# Nanobody recognition of a DUF7147 domain protein

The target is a DUF7147 domain-containing protein from Bacillales.

Target sequence: MPQQFIELGEGYGDVYELLEIIKTNQERFHQAFILTSTKEDKKVISLAVAFKPVGESKFMPIYICREGIPYHDEQPTKRQKMFEAQIEQLDRKAVVVEIKHSSIFSESKLFYQYLIGILRLNNYIPALA

Starting nanobody, numbered sequentially along the chain: QVQLVESGGGVVQTGDSLMLSCTVSGHIDSNAAIGWFRQTPRKQREFVAAINWAFGIIIYGNSVKGRFTVSRDNAKNMVYLRMNSLKPEDTAVYFCAVTGGGRYRKSREEEYVYWGQGTQVTVSS

Here is the predicted structure of the unmutated complex.
């Protein structure tokens, strides 16, 4: 099954839009991710949700708010808490995955190809049939 | 180049339903969205609803949740806005628009590159 990342951005408004997308499209929910990475010794997170394909589309869309949220093991930020709470309302739990920071890739296309590979290897999203 | 043409506007009564259509021509990126916006007299343009063209992911504006539905028919190159339980406050010119490629944020009008000419909806008391 092919996947495609859809980038929303890094700001507060982008997280709120992600939450609205989850709420409005919850019947298509597949998996939620908290993707942790490190840049210059600072941990940051991306929030992502994969949705089931519909109709004749074979593609699984993955919406992402990338790398704008500080990560603290003991003190999650408000944005992270809101995301986790939204997923918990679906009786689901976001999976935490450690990833490489996007800055080590020369372009965003390579970063997202890398993410798809990791998520497939961990069986969080379907491999190509 | 993408072209969009709205149709289906008109004058209706409070409580009525109406369906708007947006005919889309040209190439649309797989991650693009088709959005509906409305311009009311003396108010700024307001986001109504959007649907992703390829994946069908939907978002609604707060003022229309539960009353309006957006849908698409890729085979006919159409996007629809079904408006139920119409109120005088829904009176506006309704525009459809399409986002550019790459970056995508459905609710922000700045992300929309091509716009239709609009169709008037008037809801009488």
């Amino acid at each position: 099954m092919p996947q495609q990342f859809i980038e929303l951005g890094e700001g507060y408004g982008d997280v709120y839009e992600l939450l609205e997308i989850i709420k409005t499209n919850q019947e298509r929910f597949h998996q939620a991710f908290i993707l942790t990475s490190t840049k210059e010794d600072k941990k940051v997170i991306s929030l992502a949700v994969a949705f089931k394909p519909v109709g004749e589309s074979k593609f699984m869309p993955i919406y992402i708010c990338r790398e704008g949220i500080p990560y603290h093991d003991e003190q999650p930020t408000k944005r992270q808490k809101m995301f986790e709470a939204q997923i918990e309302q679906l009786d689901r739990k976001a999976v935490v995955v450690e990833i490489k920071h996007s800055s080590i890739f020369s372009e965003s296309k390579l970063f997202y190809q890398y993410l798809i590979g990791i998520l497939r290897l961990n069986n969080y999203i379907p491999a190509l049939a | 180049q993408v072209q969009l043409v709205e149709s289906g506007g008109g004058v209706v009564q409070t409580g009525d339903s109406l369906m708007l259509s947006c005919t889309v021509s040209g190439h649309i990126d797989s991650n693009a969205a088709i959005g509906w916006f409305r311009q009311t007299p003396r108010k700024q343009r307001e986001f109504v609803a959007a649907i992703n063209w390829a994946f069908g992911i939907i978002i609604y504006g707060n003022s229309v949740k539960g009353r309006f539905t957006v849908s698409r028919d890729n085979a006919k190159n159409m996007v629809y806005l079904r408006m139920n339980s119409l109120k005088p406050e829904d009176t506006a010119v309704y525009f459809c628009a399409v986002t550019g490629g790459g970056r995508y944020r459905k609710s922000r009008e700045e992300e929309y590159v091509y716009w239709g000419q609009g169709t008037q909806v008037t809801v009488s008391s």

None of these binders has been made or assayed; all structures and binding effects are predictions.

## The strand face and the acidic patch

The first step makes N52Q and A54G in CDR2, where N52 grazes target I6 and Y63, and A54 grazes target S57. With this pair, the binder is predicted to grip better, and it becomes the template for further substitutions. Q52 hydrogen-bonds to target Y63, probably thanks to its longer reach, while G54 stays marginal. Binder R103 also gains contact with target E7.

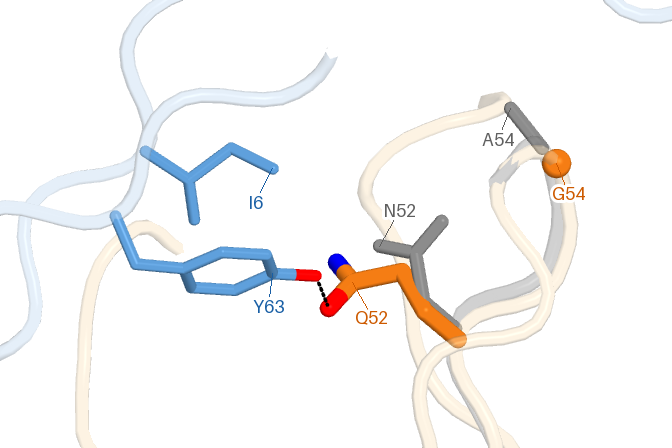
N52Q and A54G near target I6 and Y63, with old side chains gray, new ones orange and target residues blue. In every panel, a dashed line is a polar contact in that particular model; some don't hold up in repeat predictions, and the text doesn't count them.

Next come R103G and R105K in CDR3, where the arginines form salt bridges with target E7 and D14, respectively, and R105 also lies against target E17. Carrying both, the binder is probably weaker than the template, which stands. K105 keeps the bridge, but G103 has no lasting contact and binder S107 loses its hydrogen bond to E17. Removing a positive charge from this acidic surface is a plausible cost.

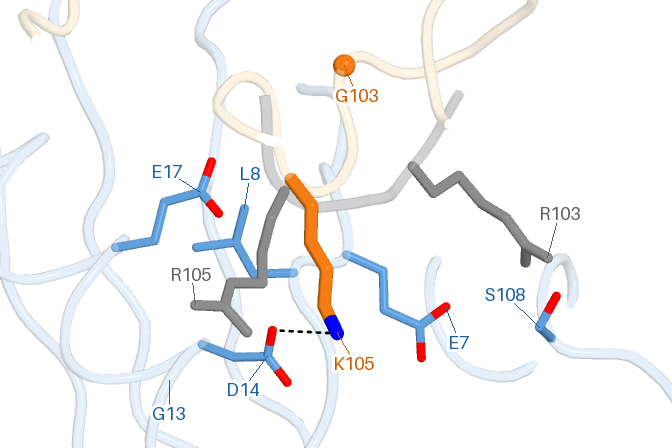
R103G and R105K with target E7, G13, D14 and E17.

R105K is then paired with S107E, replacing the arginine at target D14 and the serine that hydrogen-bonds to target E17. If these were made, binding would probably be severely compromised, so neither is kept. The variant cannot be placed reliably, perhaps because the new glutamate and E17 repel each other.

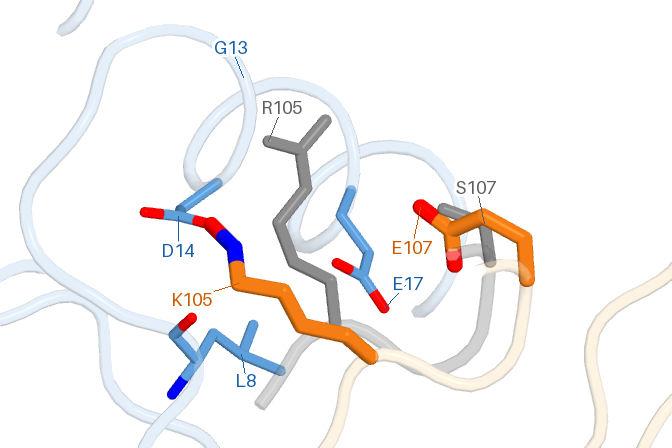
R105K and S107E with target L8, G13, D14 and E17.

## The CDR2 turn

F55L and I57G shrink hydrophobic side chains. F55 rests against target Q4, I6, F59 and P61, and I57 against target I21, N25, R28, F51 and Y63. Here predicted binding drops sharply, and the template stays. No dependable complex emerges, though stripping away the broadly engaged isoleucine may leave a costly cavity.

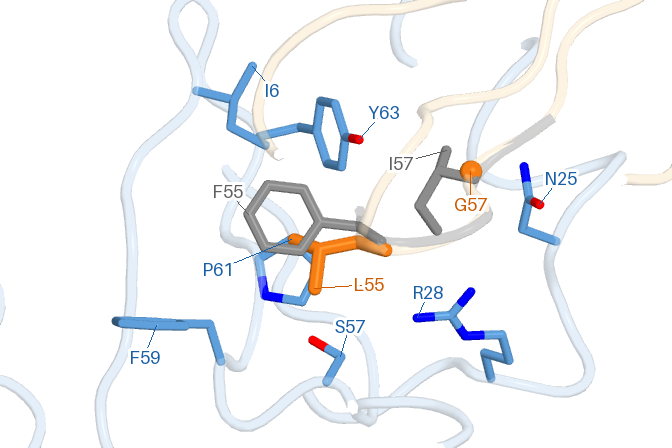
F55L and I57G laid onto the template's pose, with target I6, N25, F59, P61 and Y63.

F55G removes that same ring altogether, alongside E111S at a CDR3 position with no persistent target contact. What the pair does is boost predicted binding, giving a new template. G55 retains the backbone hydrogen bond to target R28. Binder N31 now reaches target Q4 and I6, binder I57 reaches target P61, and binder K65 no longer sits near the like-charged target K23. The ring may have kept its neighbors from settling, although shedding a negative charge could also help.

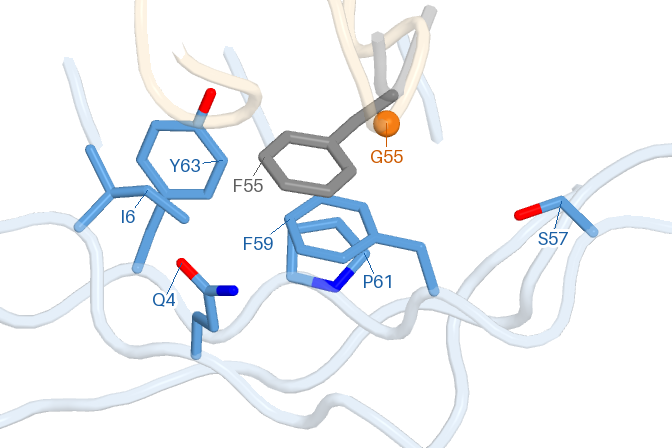
F55G with target Q4, I6, F59 and P61.

G55W and G56E replace glycines whose backbones hydrogen-bond to target R28. With these, the binder is expected to grip far worse, and both are discarded. W55 covers target I6, F59 and P61 and bonds to Y63, while E56 meets target V54. However, binder N31, Q52 and I57 lose their respective contacts with I6, Y63 and P61, suggesting that added bulk displaces better partners.

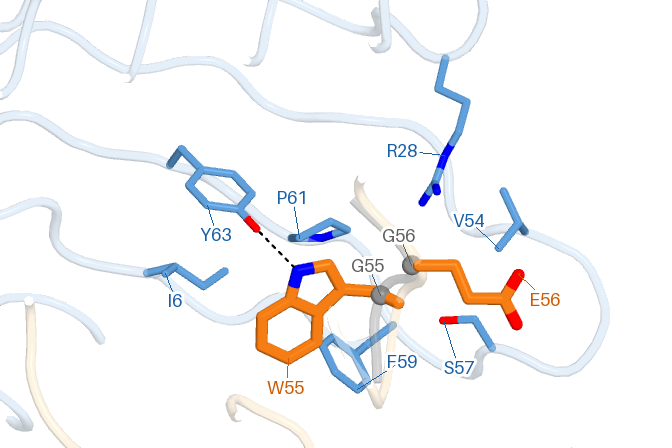
G55W and G56E with target I6, R28, V54, F59, P61 and Y63.

Q52H and K106Y alter residues at target Y63: Q52 hydrogen-bonds to it, and K106 leans on it while bonding through its backbone to target E17. Carrying them, the binder is probably weaker, so the template holds. H52 meets target I6 and F59, Y106 takes over the hydrogen bond to Y63, and binder N31 loses I6. The rings may crowd this area.

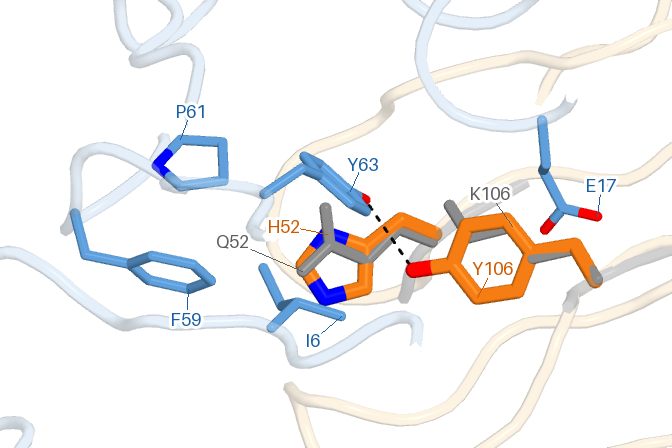
Q52H and K106Y with target I6, E17, F59 and Y63.

## CDR3 and the neighboring loops

N31G in CDR1 accompanies R105K. N31 touches target Q4 and I6, while R105 lies along target G13, D14 and E17. If both were made, binding would probably be about the same, and the template is retained. G31 bonds to Q4 through its backbone, and K105 preserves the D14 salt bridge. Binder R103 loses its bridge to target E10, but new contacts from binder D29, Q52 and Y104 may compensate. Lysine's tolerance here suggests that its partner substitutions caused the earlier setbacks.

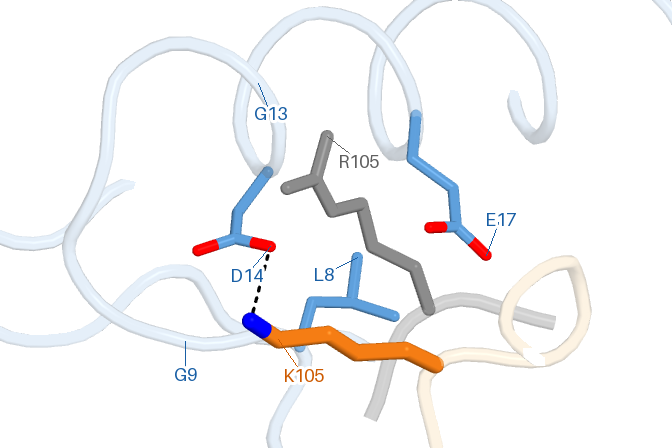
R105K with target L8, G13, D14 and E17.

R103Y and K106A remove positive charges: R103 touches target E7 and G9 and pairs with E10, and K106 rests on target Y63. For this pair, predicted binding falls steeply, and it is dropped. Y103 only skims the target, A106 keeps just its backbone bond, and binder Q52 loses its bond to Y63. Lost charge pairing and poorer cover of Y63 probably both matter.

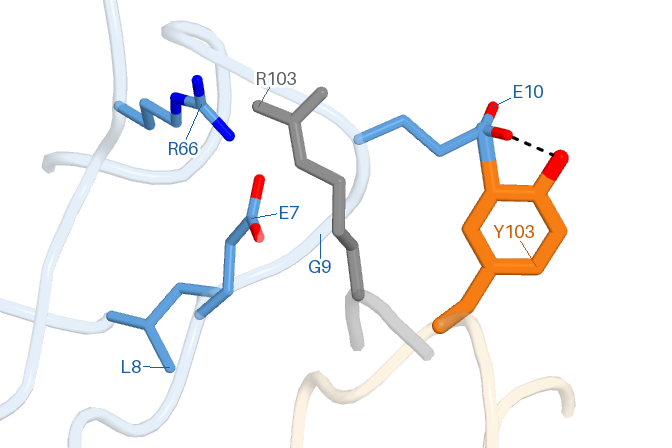
R103Y with target E7, G9 and E10.

I57Q and K106L follow. I57 nestles among target N25, F51, P61 and Y63, and K106 also contacts Y63. Their effect is to reduce predicted binding greatly, leaving the template in place. Q57 bonds to Y63 but gives up P61, while L106 trades Y63 for target I21. Burying a polar amide in this largely nonpolar pocket may cost more than the bond repays.

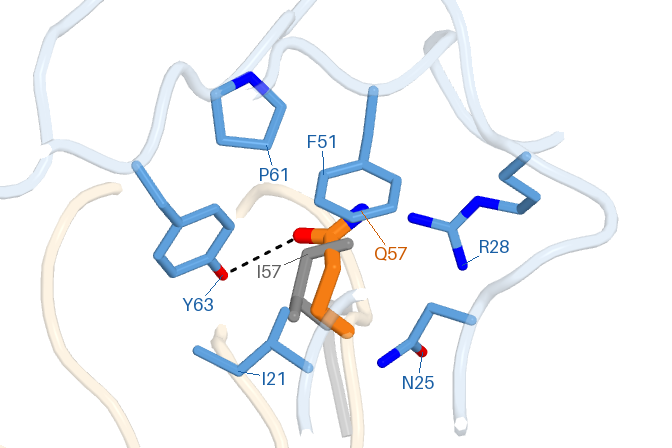
I57Q with target I21, N25, F51, P61 and Y63.

Y104V and S107D change a tyrosine that brushes target E7, L8 and E17, and a serine that bonds to E17 through both backbone and side chain. With them, the binder is predicted to grip much worse, and neither is adopted. Its position on the target is unresolved. As with S107E, an acid beside E17 is the likely problem, though valine may contribute.

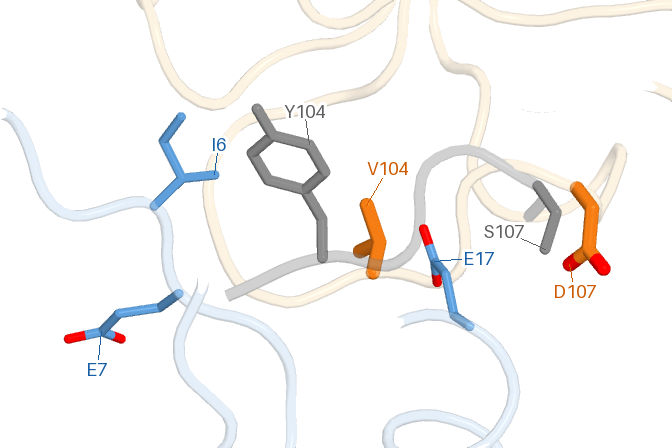
Y104V and S107D with target I6, E7 and E17.

## The helix face and the rim of the site

G55R and I59N replace the glycine bonded to target R28 and an isoleucine lying against target E17 and I21. Carrying these, the binder is probably far weaker, and the template remains. The model finds no credible binding arrangement. Arginine could crowd the turn or repel R28, and asparagine would remove nonpolar cover from the helix.

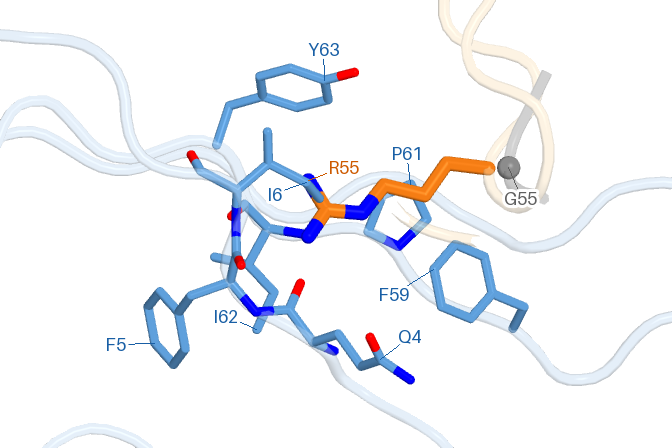
G55R laid onto the template's pose, with target Q4, I6, F59, P61 and Y63.

In the step combining I58L and R103W, the old residues touch target T24 and N25, and target E7, G9 and E10, respectively. If these were made, binding would probably suffer badly, so they are set aside. L58 keeps its backbone bond to N25 but loses T24, and W103 finds no stable partner. Binder I59 and R105 also shed contacts, suggesting that both loops loosen.

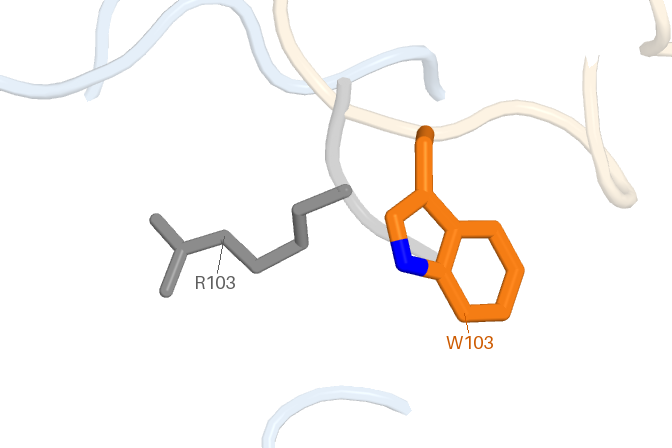
R103W with the old binder laid onto the new pose and no target residue close enough to draw.

G56L and Y104M alter a glycine bonded to target R28 and the lightly engaged tyrosine near target E7. In this case modelled binding goes down, and the template is unchanged. L56 keeps the backbone bond and adds target V54, M104 remains peripheral, and binder G54 gains a bond to target S57. These contacts do not explain the decline.

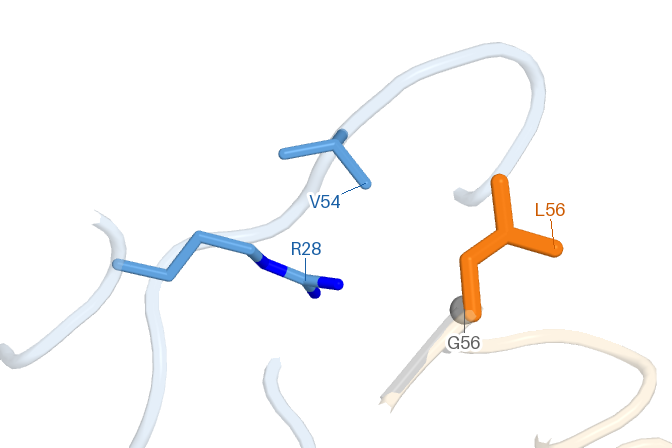
G56L with target R28 and V54.

G56A and I59R revisit the glycine at target R28 and the isoleucine against target E17 and I21. What they do is cut predicted binding heavily, and they are not carried forward. No trustworthy complex results. Despite nearby acids, position 59 may need a compact nonpolar side chain, or the turn may need glycine at 56.

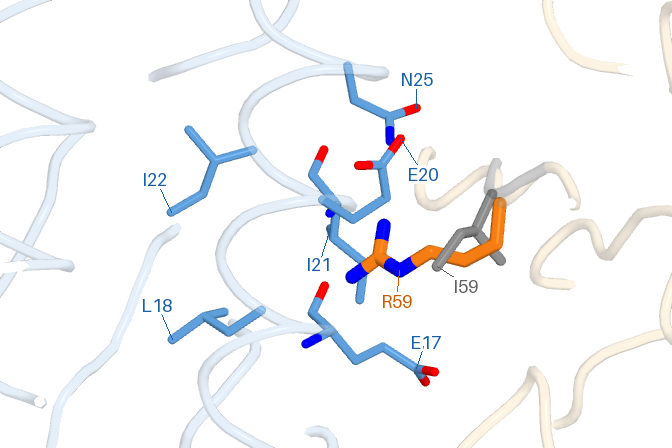
I59R laid onto the template's pose, with target E17, E20, I21 and N25.

N31Y and I58L replace the asparagine that bonds to target Q4 and touches I6, and the isoleucine against target T24. With both, the binder is expected to grip worse, so the template persists. Y31 touches Q4 and I6 without the hydrogen bond. Again L58 loses T24 and binder I59 loses target E17, suggesting that isoleucine's branching fits the helix better.

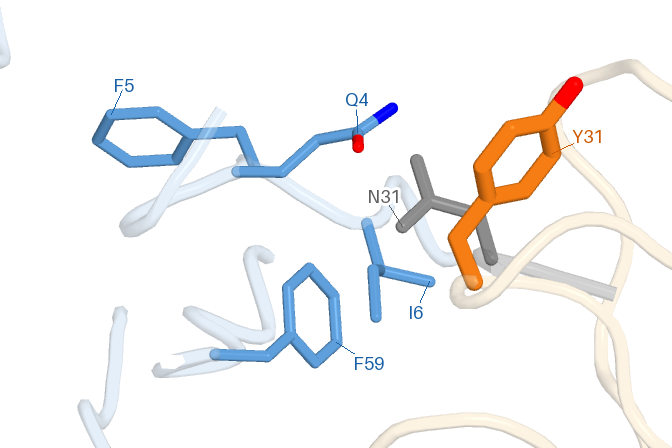
N31Y with target Q4, F5, I6 and F59.

S30D and G55L change a serine just grazing target F59 and the glycine bonded to target R28. Carrying them, the binder is probably much weaker, and both are left behind. D30 has no sustained contact. L55 meets target F59 and P61, but binder I57 loses P61 and binder N31 its bond to target Q4. A side chain at 55 again seems to compete with its neighbors.

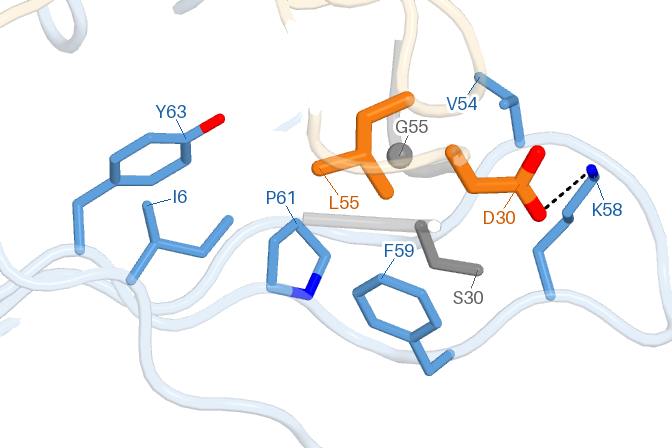
S30D and G55L with target I6, V54, F59 and P61.

G100S and K106M alter a glycine without regular target contact and the lysine resting on target Y63. If both were made, binding would probably be improved, and this variant becomes the template. S100 stays off the target, while M106 keeps its backbone bond to target E17 and spans target I21 and Y63. Binder G102 gains a backbone bond with target E7, and binder Q52 and Y104 reach target P61 and I6, respectively. Flexible methionine may bridge what leucine and tyrosine do not, though serine could help shape the loop.

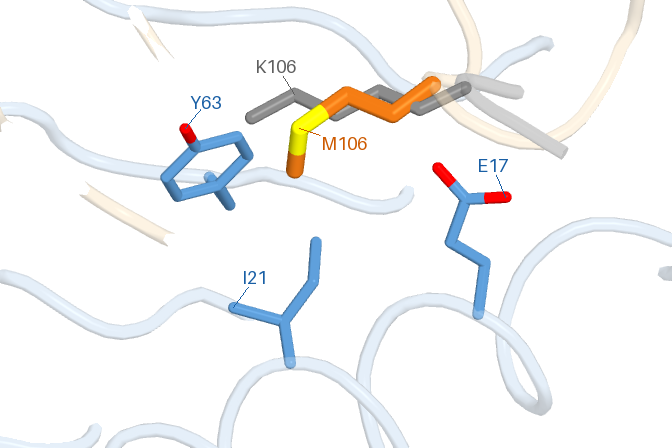
K106M with target E17, I21 and Y63.

## What the target wants

The best design carries N52Q, A54G, F55G, G100S, K106M and E111S. It is predicted to bind far better than the start, with a confidently modelled interface.

Final sequence: QVQLVESGGGVVQTGDSLMLSCTVSGHIDSNAAIGWFRQTPRKQREFVAAIQWGGGIIIYGNSVKGRFTVSRDNAKNMVYLRMNSLKPEDTAVYFCAVTSGGRYRMSREESYVYWGQGTQVTVSS

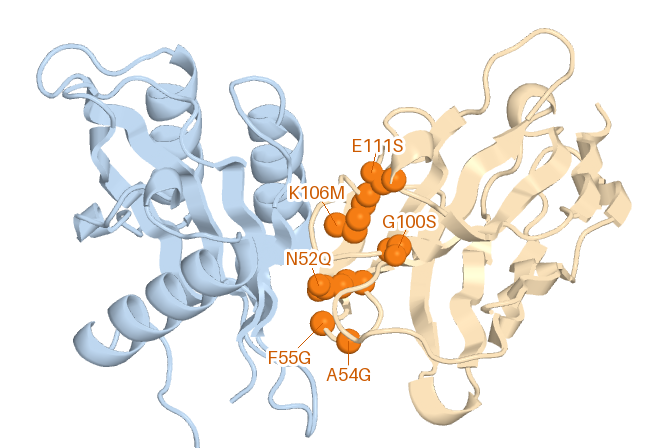
The final complex, with the target pale blue, the binder pale orange and side chains differing from the start as orange spheres.

Because substitutions come in pairs, individual preferences are inferences. The predictions favor a nonpolar core: binder I57 against target F51, P61 and Y63, binder I58 and I59 along the helix at target T24 and I21, and binder M106 between I21 and Y63. Around it, they favor amides at binder 31 and 52, facing target Q4 and Y63, and glycines at binder 55 and 56 beside target R28.

At the acidic patch, they favor arginine at binder 103 for target E7 and E10, arginine or possibly lysine at 105 near target D14, and serine at 107 for target E17. Binder K65 pairs with target E20 but is never varied. The predictions argue against acids at binder 107, aromatics at 103, polar residues at 57 and 59, leucine at 58, and bulk in the CDR2 turn, even where it adds contacts of its own.